Target sequence, an OmpW family protein from Ectothiorhodospiraceae (possibly one domain of it): MKNWQKQIVAVACAALASTPALALEQGDWLVRVGPTWVIPNDDSGAVKPLGQKGVEVDSSVALGASLTYMITNNLGVEILAATPFSHDVSGSKDLSGLGTIAEVTHLPPTVTLQYYFNVSDVVRPYLGAGINYTAFFDEKLRASPLRDDMGYRKISLDDSFGWAVQAGVDVPLQNGWFVNAAVWYLSIDTTAKITGPGNDTLKVDVDIDPWTVMVGGGKHF

Starting binder, a 64-residue minibinder: SEEEELKKEIAKAMINAALEIMEIEMKEQLRKSGDPNDPKVKKYRAIYEASAPIFKPVLEIIDQ

The site lies mostly on the target's strands. It includes a largely hydrophobic stretch around V171, L173, W177, V179 and V215, a patch around P35, W37, V61 and L63, and loop residues such as P84, D121 and V122. The binder lays two helices across it and serves as the first working design. All structures and binding outcomes here are computed, and none is measured.

## Mutant 1: L6Y and K8F

Q: On binder helix 1, L6 rests on target V122 and K8 grazes target L173. What happens when both become aromatic?

A: The mutant is a poorer predicted binder. F8 now packs against target L173, but Y6 only brushes V122. Binder K7 gains a hydrogen bond to the backbone of target P172 while leaving V171, and binder A11 leaves L173. The rings may disturb how the helix sits, though neither can be blamed alone.

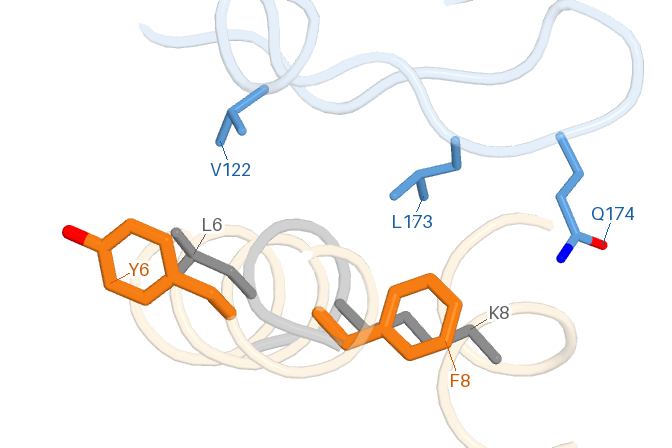
L6Y and K8F near target V122, L173 and Q174, with old side chains in gray, new ones in orange and target residues in blue. Dashes in these pictures mark polar contacts in a single prediction; the text goes by what most predictions agree on, which may be fewer bonds.

## Mutant 2: K8E

Q: Binder K8 has only a glancing contact with target L173. Does reversing its charge with K8E matter?

A: The mutant ranks about the same and is not kept. E8 is just as peripheral, which probably explains why the charge matters so little.

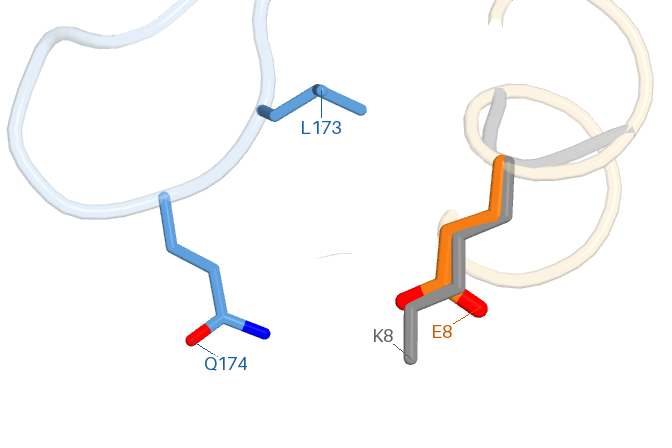
K8E beside target L173 and Q174.

## Mutant 3: I54M

Q: I54, on binder helix 2, lies against target V33, G34 and L63. How does the more flexible I54M fare?

A: It is expected to hurt. M54 keeps the same partners. Elsewhere, binder E3 picks up target D121 and binder A50 picks up target L63, while binder I47 loses target P35. The contacts give no clear reason for the decline.

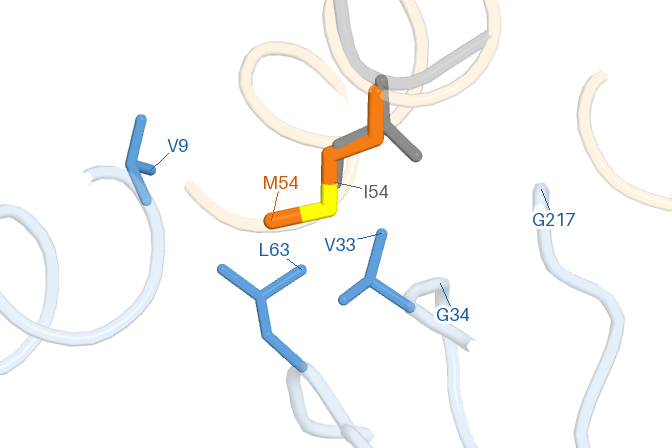
I54M with target V9, V33, G34, L63 and G217.

## Mutant 4: I54L and I61M

Q: Binder I54 covers target V33, G34 and L63, and binder I61 meets target Q174 and W177. What do I54L and I61M do together?

A: The pair ranks worse. M61 adds target L173, but L54 loses G34. Binder V58 also comes away from target L173 and V179, and binder M22 from target V61. Isoleucine's shape may suit position 54 better than either replacement, although I61M could contribute here.

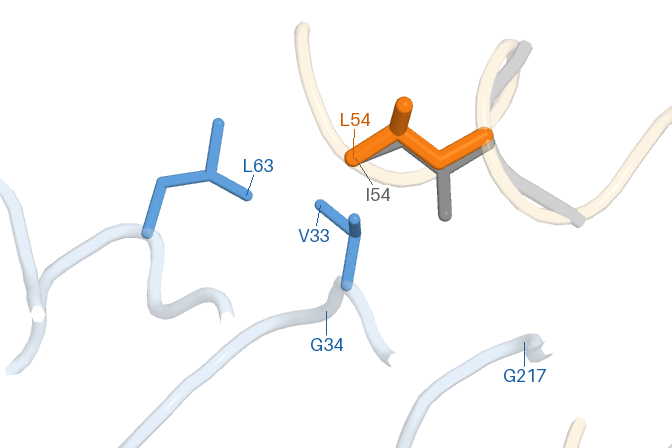
I54L with target V33, G34, L63 and G217.

## Mutant 5: M22V and K43L

Q: Binder M22 spans target P35, W37 and V61, while binder K43 hydrogen-bonds to the backbone of target P84. What follows from M22V with K43L?

A: By the model, this mutant is far less likely to bind, and it has no reliable placement on the target. Valine has less reach than methionine, and leucine's side chain cannot donate a hydrogen bond. Either change could be responsible.

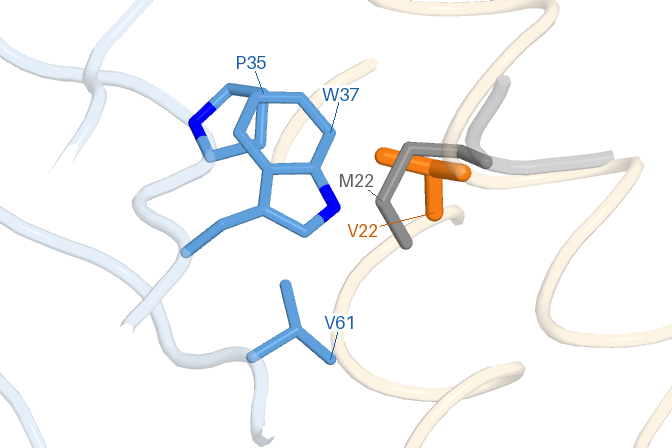
M22V near target P35, W37 and V61, with the mutant overlaid on the working design's pose.

## Mutant 6: K43S

Q: Can serine, small and polar, stand in for binder K43 and its bond to the backbone of target P84?

A: K43S alone ranks far worse and leaves the binding position uncertain. Serine can donate a hydrogen bond, but it is probably too short to make this one. The position seems to need lysine's length as well as its polar tip.

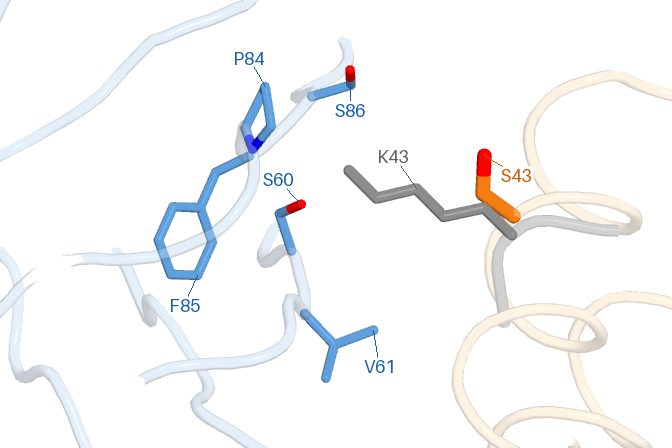
K43S near target S60, V61, P84, F85 and S86, with the mutant overlaid on the working design's pose.

## Mutant 7: A11L

Q: Binder A11 sits against the hydrophobic target residues L173 and V179. What does the larger side chain of A11L do?

A: The mutant is expected to be a much weaker binder, and no dependable pose emerges. Alanine already reaches the target, so a bulkier group probably holds the helix off the surface despite its matching chemistry.

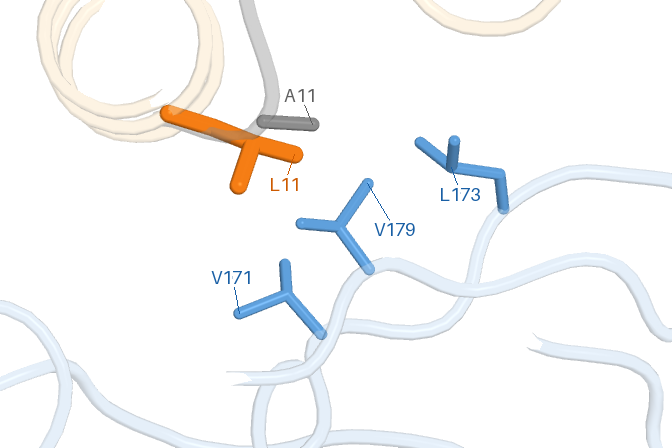
A11L with target V171, L173 and V179.

## Mutant 8: K7I and K43V

Q: Binder K7 lies along target V122 and V171 and hydrogen-bonds to the backbone of D121. Binder K43 bonds to the backbone of target P84. How does the design respond to K7I and K43V?

A: It is a poorer predicted binder, and it docks differently. I7 now meets target V119 and P125, while V43 scarcely reaches target V61. Neither side chain can form hydrogen bonds, which suggests that the lysines help set the binder's position.

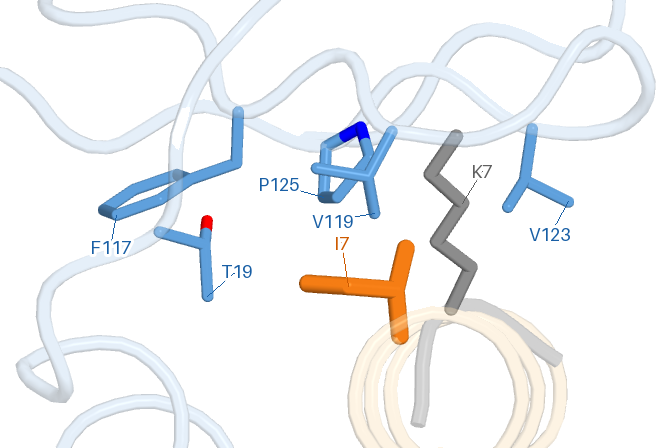
K7I with target T19, F117, V119, V123 and P125, the working design overlaid on the mutant's pose.

## Mutant 9: I10V and I47F

Q: Binder I10 lightly touches target V122, V123 and V171. Binder I47 nestles among target P35, V61, A62 and L63. What comes of I10V with I47F?

A: These substitutions are expected to hurt badly, and the model cannot place the binder with confidence. A ring may crowd the space around position 47, but the effect of I10V cannot be separated out.

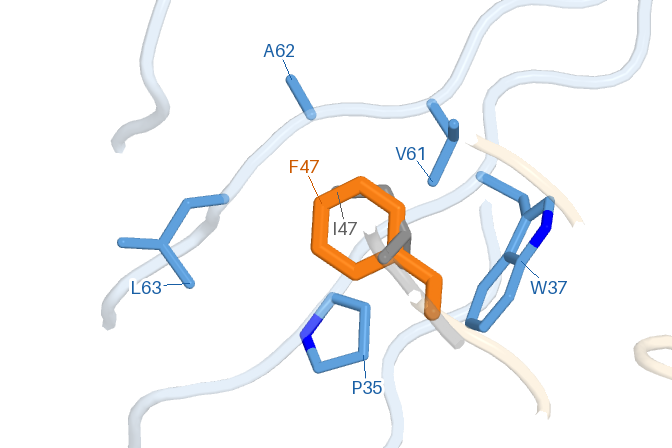
I47F with target P35, W37, V61, A62 and L63.

## Mutant 10: L6V and I47K

Q: Binder L6 leans on target V122, and binder I47 on target P35, V61, A62 and L63. What is the effect of L6V with I47K?

A: The mutant ranks much worse. V6 hardly reaches target V122. K47 hydrogen-bonds to the backbone of target V61 and keeps packing on V61 and A62, but gives up P35 and L63. Binder K43 also loses its bond to target P84. A long, charged residue may fit this nonpolar patch poorly, though L6V could share the blame.

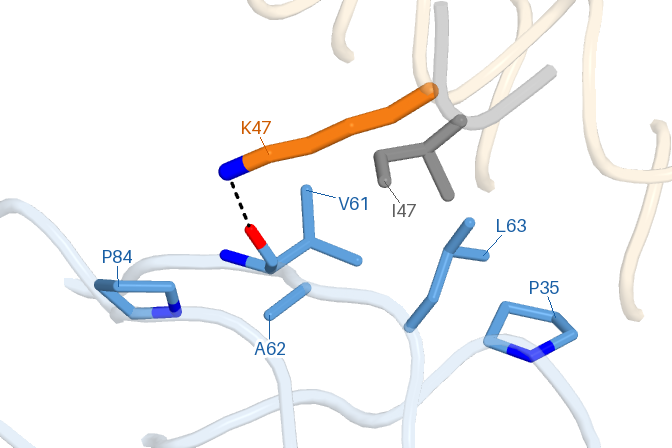
I47K with target P35, V61, A62, L63 and P84.

## Mutant 11: E3Y and I61V

Q: Binder E3 touches target V122 and lies near the like-charged D121. Binder I61 contacts target Q174 and W177. How do E3Y and I61V fare?

A: The result is a far poorer predicted binder. Y3 packs against target D121 and V122, and V61 keeps the isoleucine's partners. However, binder K7 loses its bond to target D121, binder M22 leaves target V61, and binder V58 leaves target L173. These scattered losses may outweigh any relief from charge repulsion.

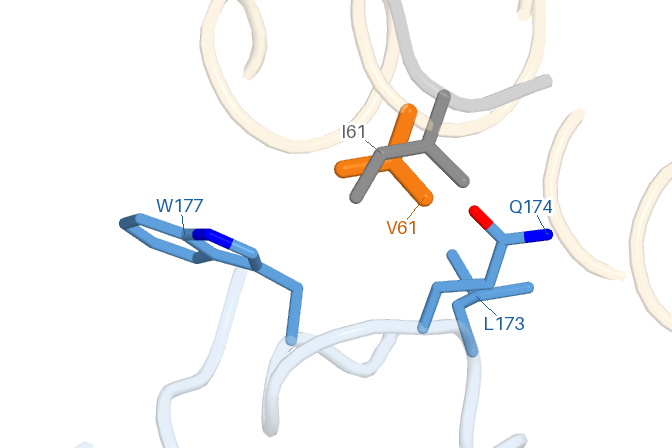
I61V with target L173, Q174 and W177.

## Mutant 12: A11I and E25L

Q: Binder A11 faces target L173 and V179, and binder E25 hydrogen-bonds to target W37. What happens with A11I and E25L?

A: The model finds binding much less likely and offers no trustworthy pose. As with A11L, extra bulk at position 11 may be the problem. E25L also removes a hydrogen-bond acceptor, so the cause remains open.

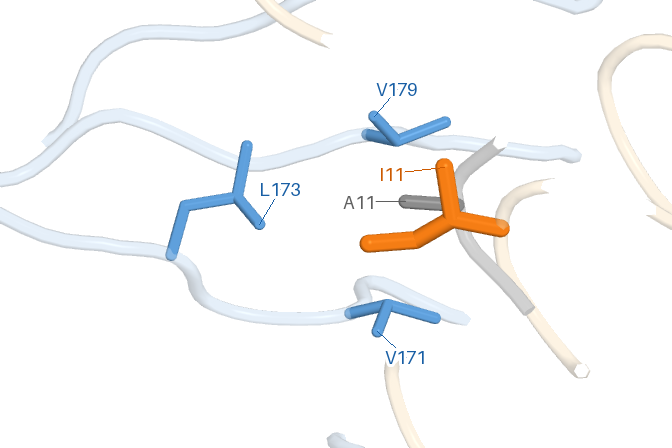
A11I with target V171, L173 and V179.

## Mutant 13: I47V

Q: Binder I47 touches target P35, V61, A62 and L63. What does trimming it by one carbon, I47V, do?

A: The mutant is expected to be a stronger binder and becomes the working design. V47 keeps target P35, V61 and A62 while releasing L63, and binder K43 gains packing against A62. A smaller nonpolar residue may let the helix settle more comfortably, consistent with the results for mutants carrying F47 or K47.

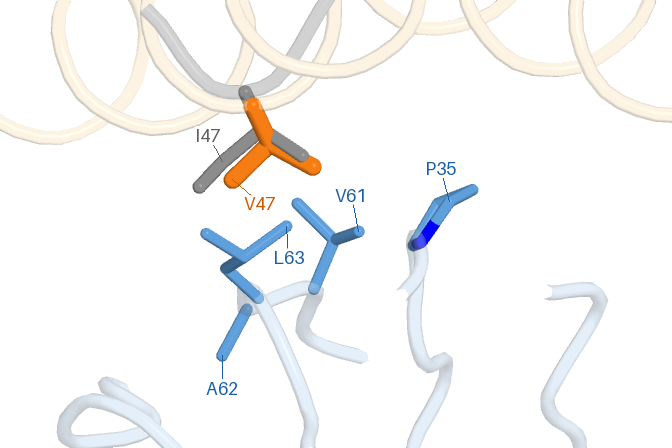
I47V with target P35, V61, A62 and L63.

## Mutant 14: Y44W

Q: In the working design, which now carries I47V, binder Y44 packs against target V61. How does Y44W compare?

A: It ranks far worse, with no convincing docked structure. Tryptophan's larger ring may not fit here, or tyrosine's hydroxyl may matter in a way the contacts do not reveal.

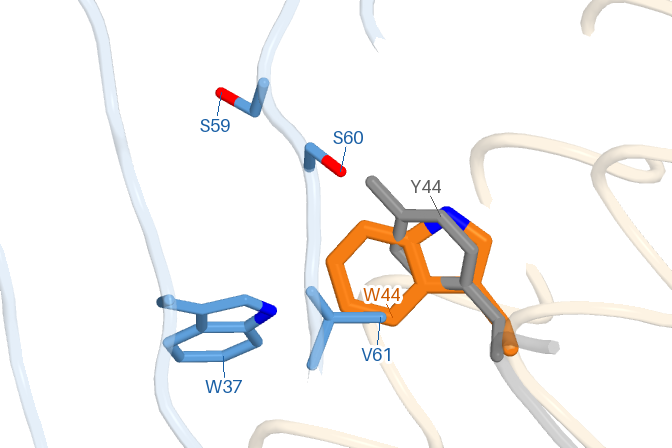
Y44W with target W37, S59, S60 and V61.

## Mutant 15: K43A and Y44W

Q: Binder K43 touches target A62 and bonds to the backbone of P84, while binder Y44 meets target V61. What happens when K43A accompanies Y44W?

A: This is expected to be a much weaker binder than the working design. The pose shifts, and neither A43 nor W44 holds a consistent target contact. Binder M22 loses target V61, binder E25 its bond to target W37, and binder F55 its contact with target G217. Shrinking the neighbor does not rescue tryptophan, perhaps because it also removes an anchor.

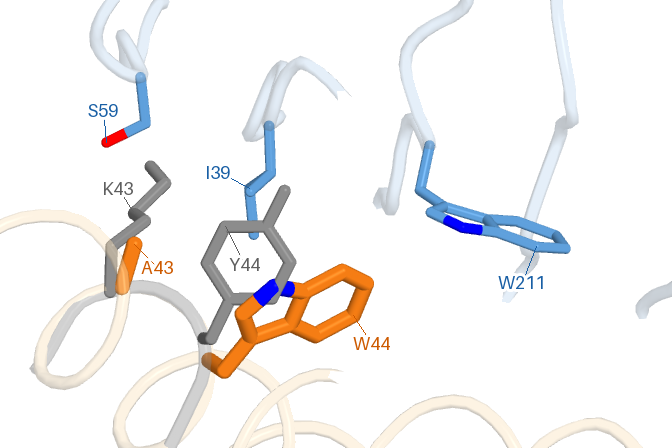
K43A and Y44W with target I39, S59 and W211, the working design overlaid on the mutant's pose.

## Mutant 16: E3Y

Q: Binder E3 still rests on target V122, close to the negative D121. What does E3Y do by itself?

A: The substitution is expected to hurt. Y3 packs against both target residues, while binder M22 loses target V61. The local contacts do not explain the result, but they show that removing a like-charge pair need not improve a prediction.

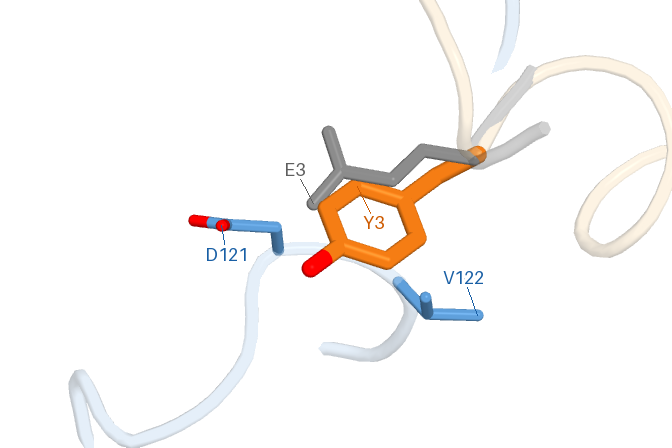
E3Y with target D121 and V122.

## Mutant 17: K7R and V58F

Q: Binder K7 bonds to the backbone of target D121 and touches V122 and V171. Binder V58 contacts target L173, W177 and V179. What do K7R and V58F do?

A: The mutant is a better predicted binder, and both substitutions are carried forward. R7 keeps lysine's contacts, adds a hydrogen bond to the backbone of target V122 and packs against P172. F58 leaves target L173 but covers W177, F178, V179, G217 and G218. Binder I10 gains target V171, while binder A11, F55 and P57 lose target L173, G217 and W177, respectively.

Arginine offers more hydrogen-bond donors, and the target's glycines plausibly leave room for a flat ring. Neither substitution is tested alone, so the credit belongs to the pair.

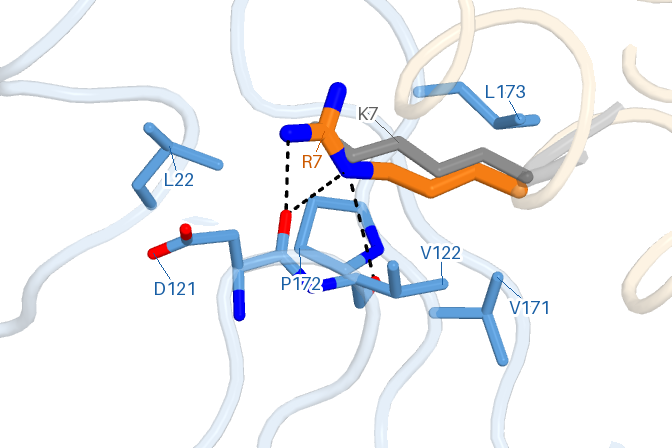
K7R with target L22, D121, V122, V171, P172 and L173.

## What this target wants

The best design carries K7R, I47V and V58F. It ranks far better than the start and has a confidently predicted interface.

Its sequence: SEEEELRKEIAKAMINAALEIMEIEMKEQLRKSGDPNDPKVKKYRAVYEASAPIFKPFLEIIDQ

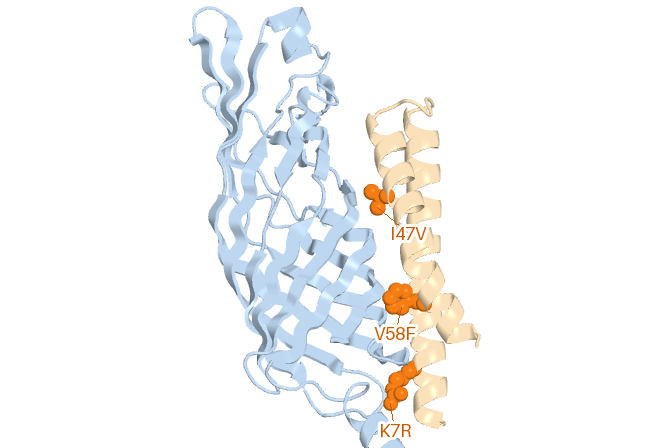
The whole final complex, with the target in pale blue, the binder in pale orange and side chains that differ from the start as orange spheres.

The predictions favor a mostly hydrophobic interface with long hydrogen-bond donors at its edges. Binder R7 reaches the backbone of target D121 and V122, and binder K43 reaches that of target P84. Every mutant that replaces either position with a short or nonpolar residue ranks worse.

The favored side-chain size depends on the spot. The predictions support alanine at binder position 11 against target V179, valine at 47 against target P35, V61 and A62, and isoleucine at 54 against target V33 and L63. They favor tyrosine over tryptophan at 44. Phenylalanine at 58, alongside R7, suits the target surface around W177, G217 and G218.

Binder M14, I15, A18, I21 and F55 supply further packing, and binder K40 forms a salt bridge with target D58, but none is varied. Binder M22 and E25, both on target W37, and I61, near target W177, change only in pairs, so their individual needs are less certain.

The predictions argue against extra bulk at binder positions 11 and 44, methionine at 54 and tyrosine at 3. More tentatively, they disfavor a ring or a charge at 47 and replacing L6 with tyrosine or valine. Position 8 appears to tolerate either charge.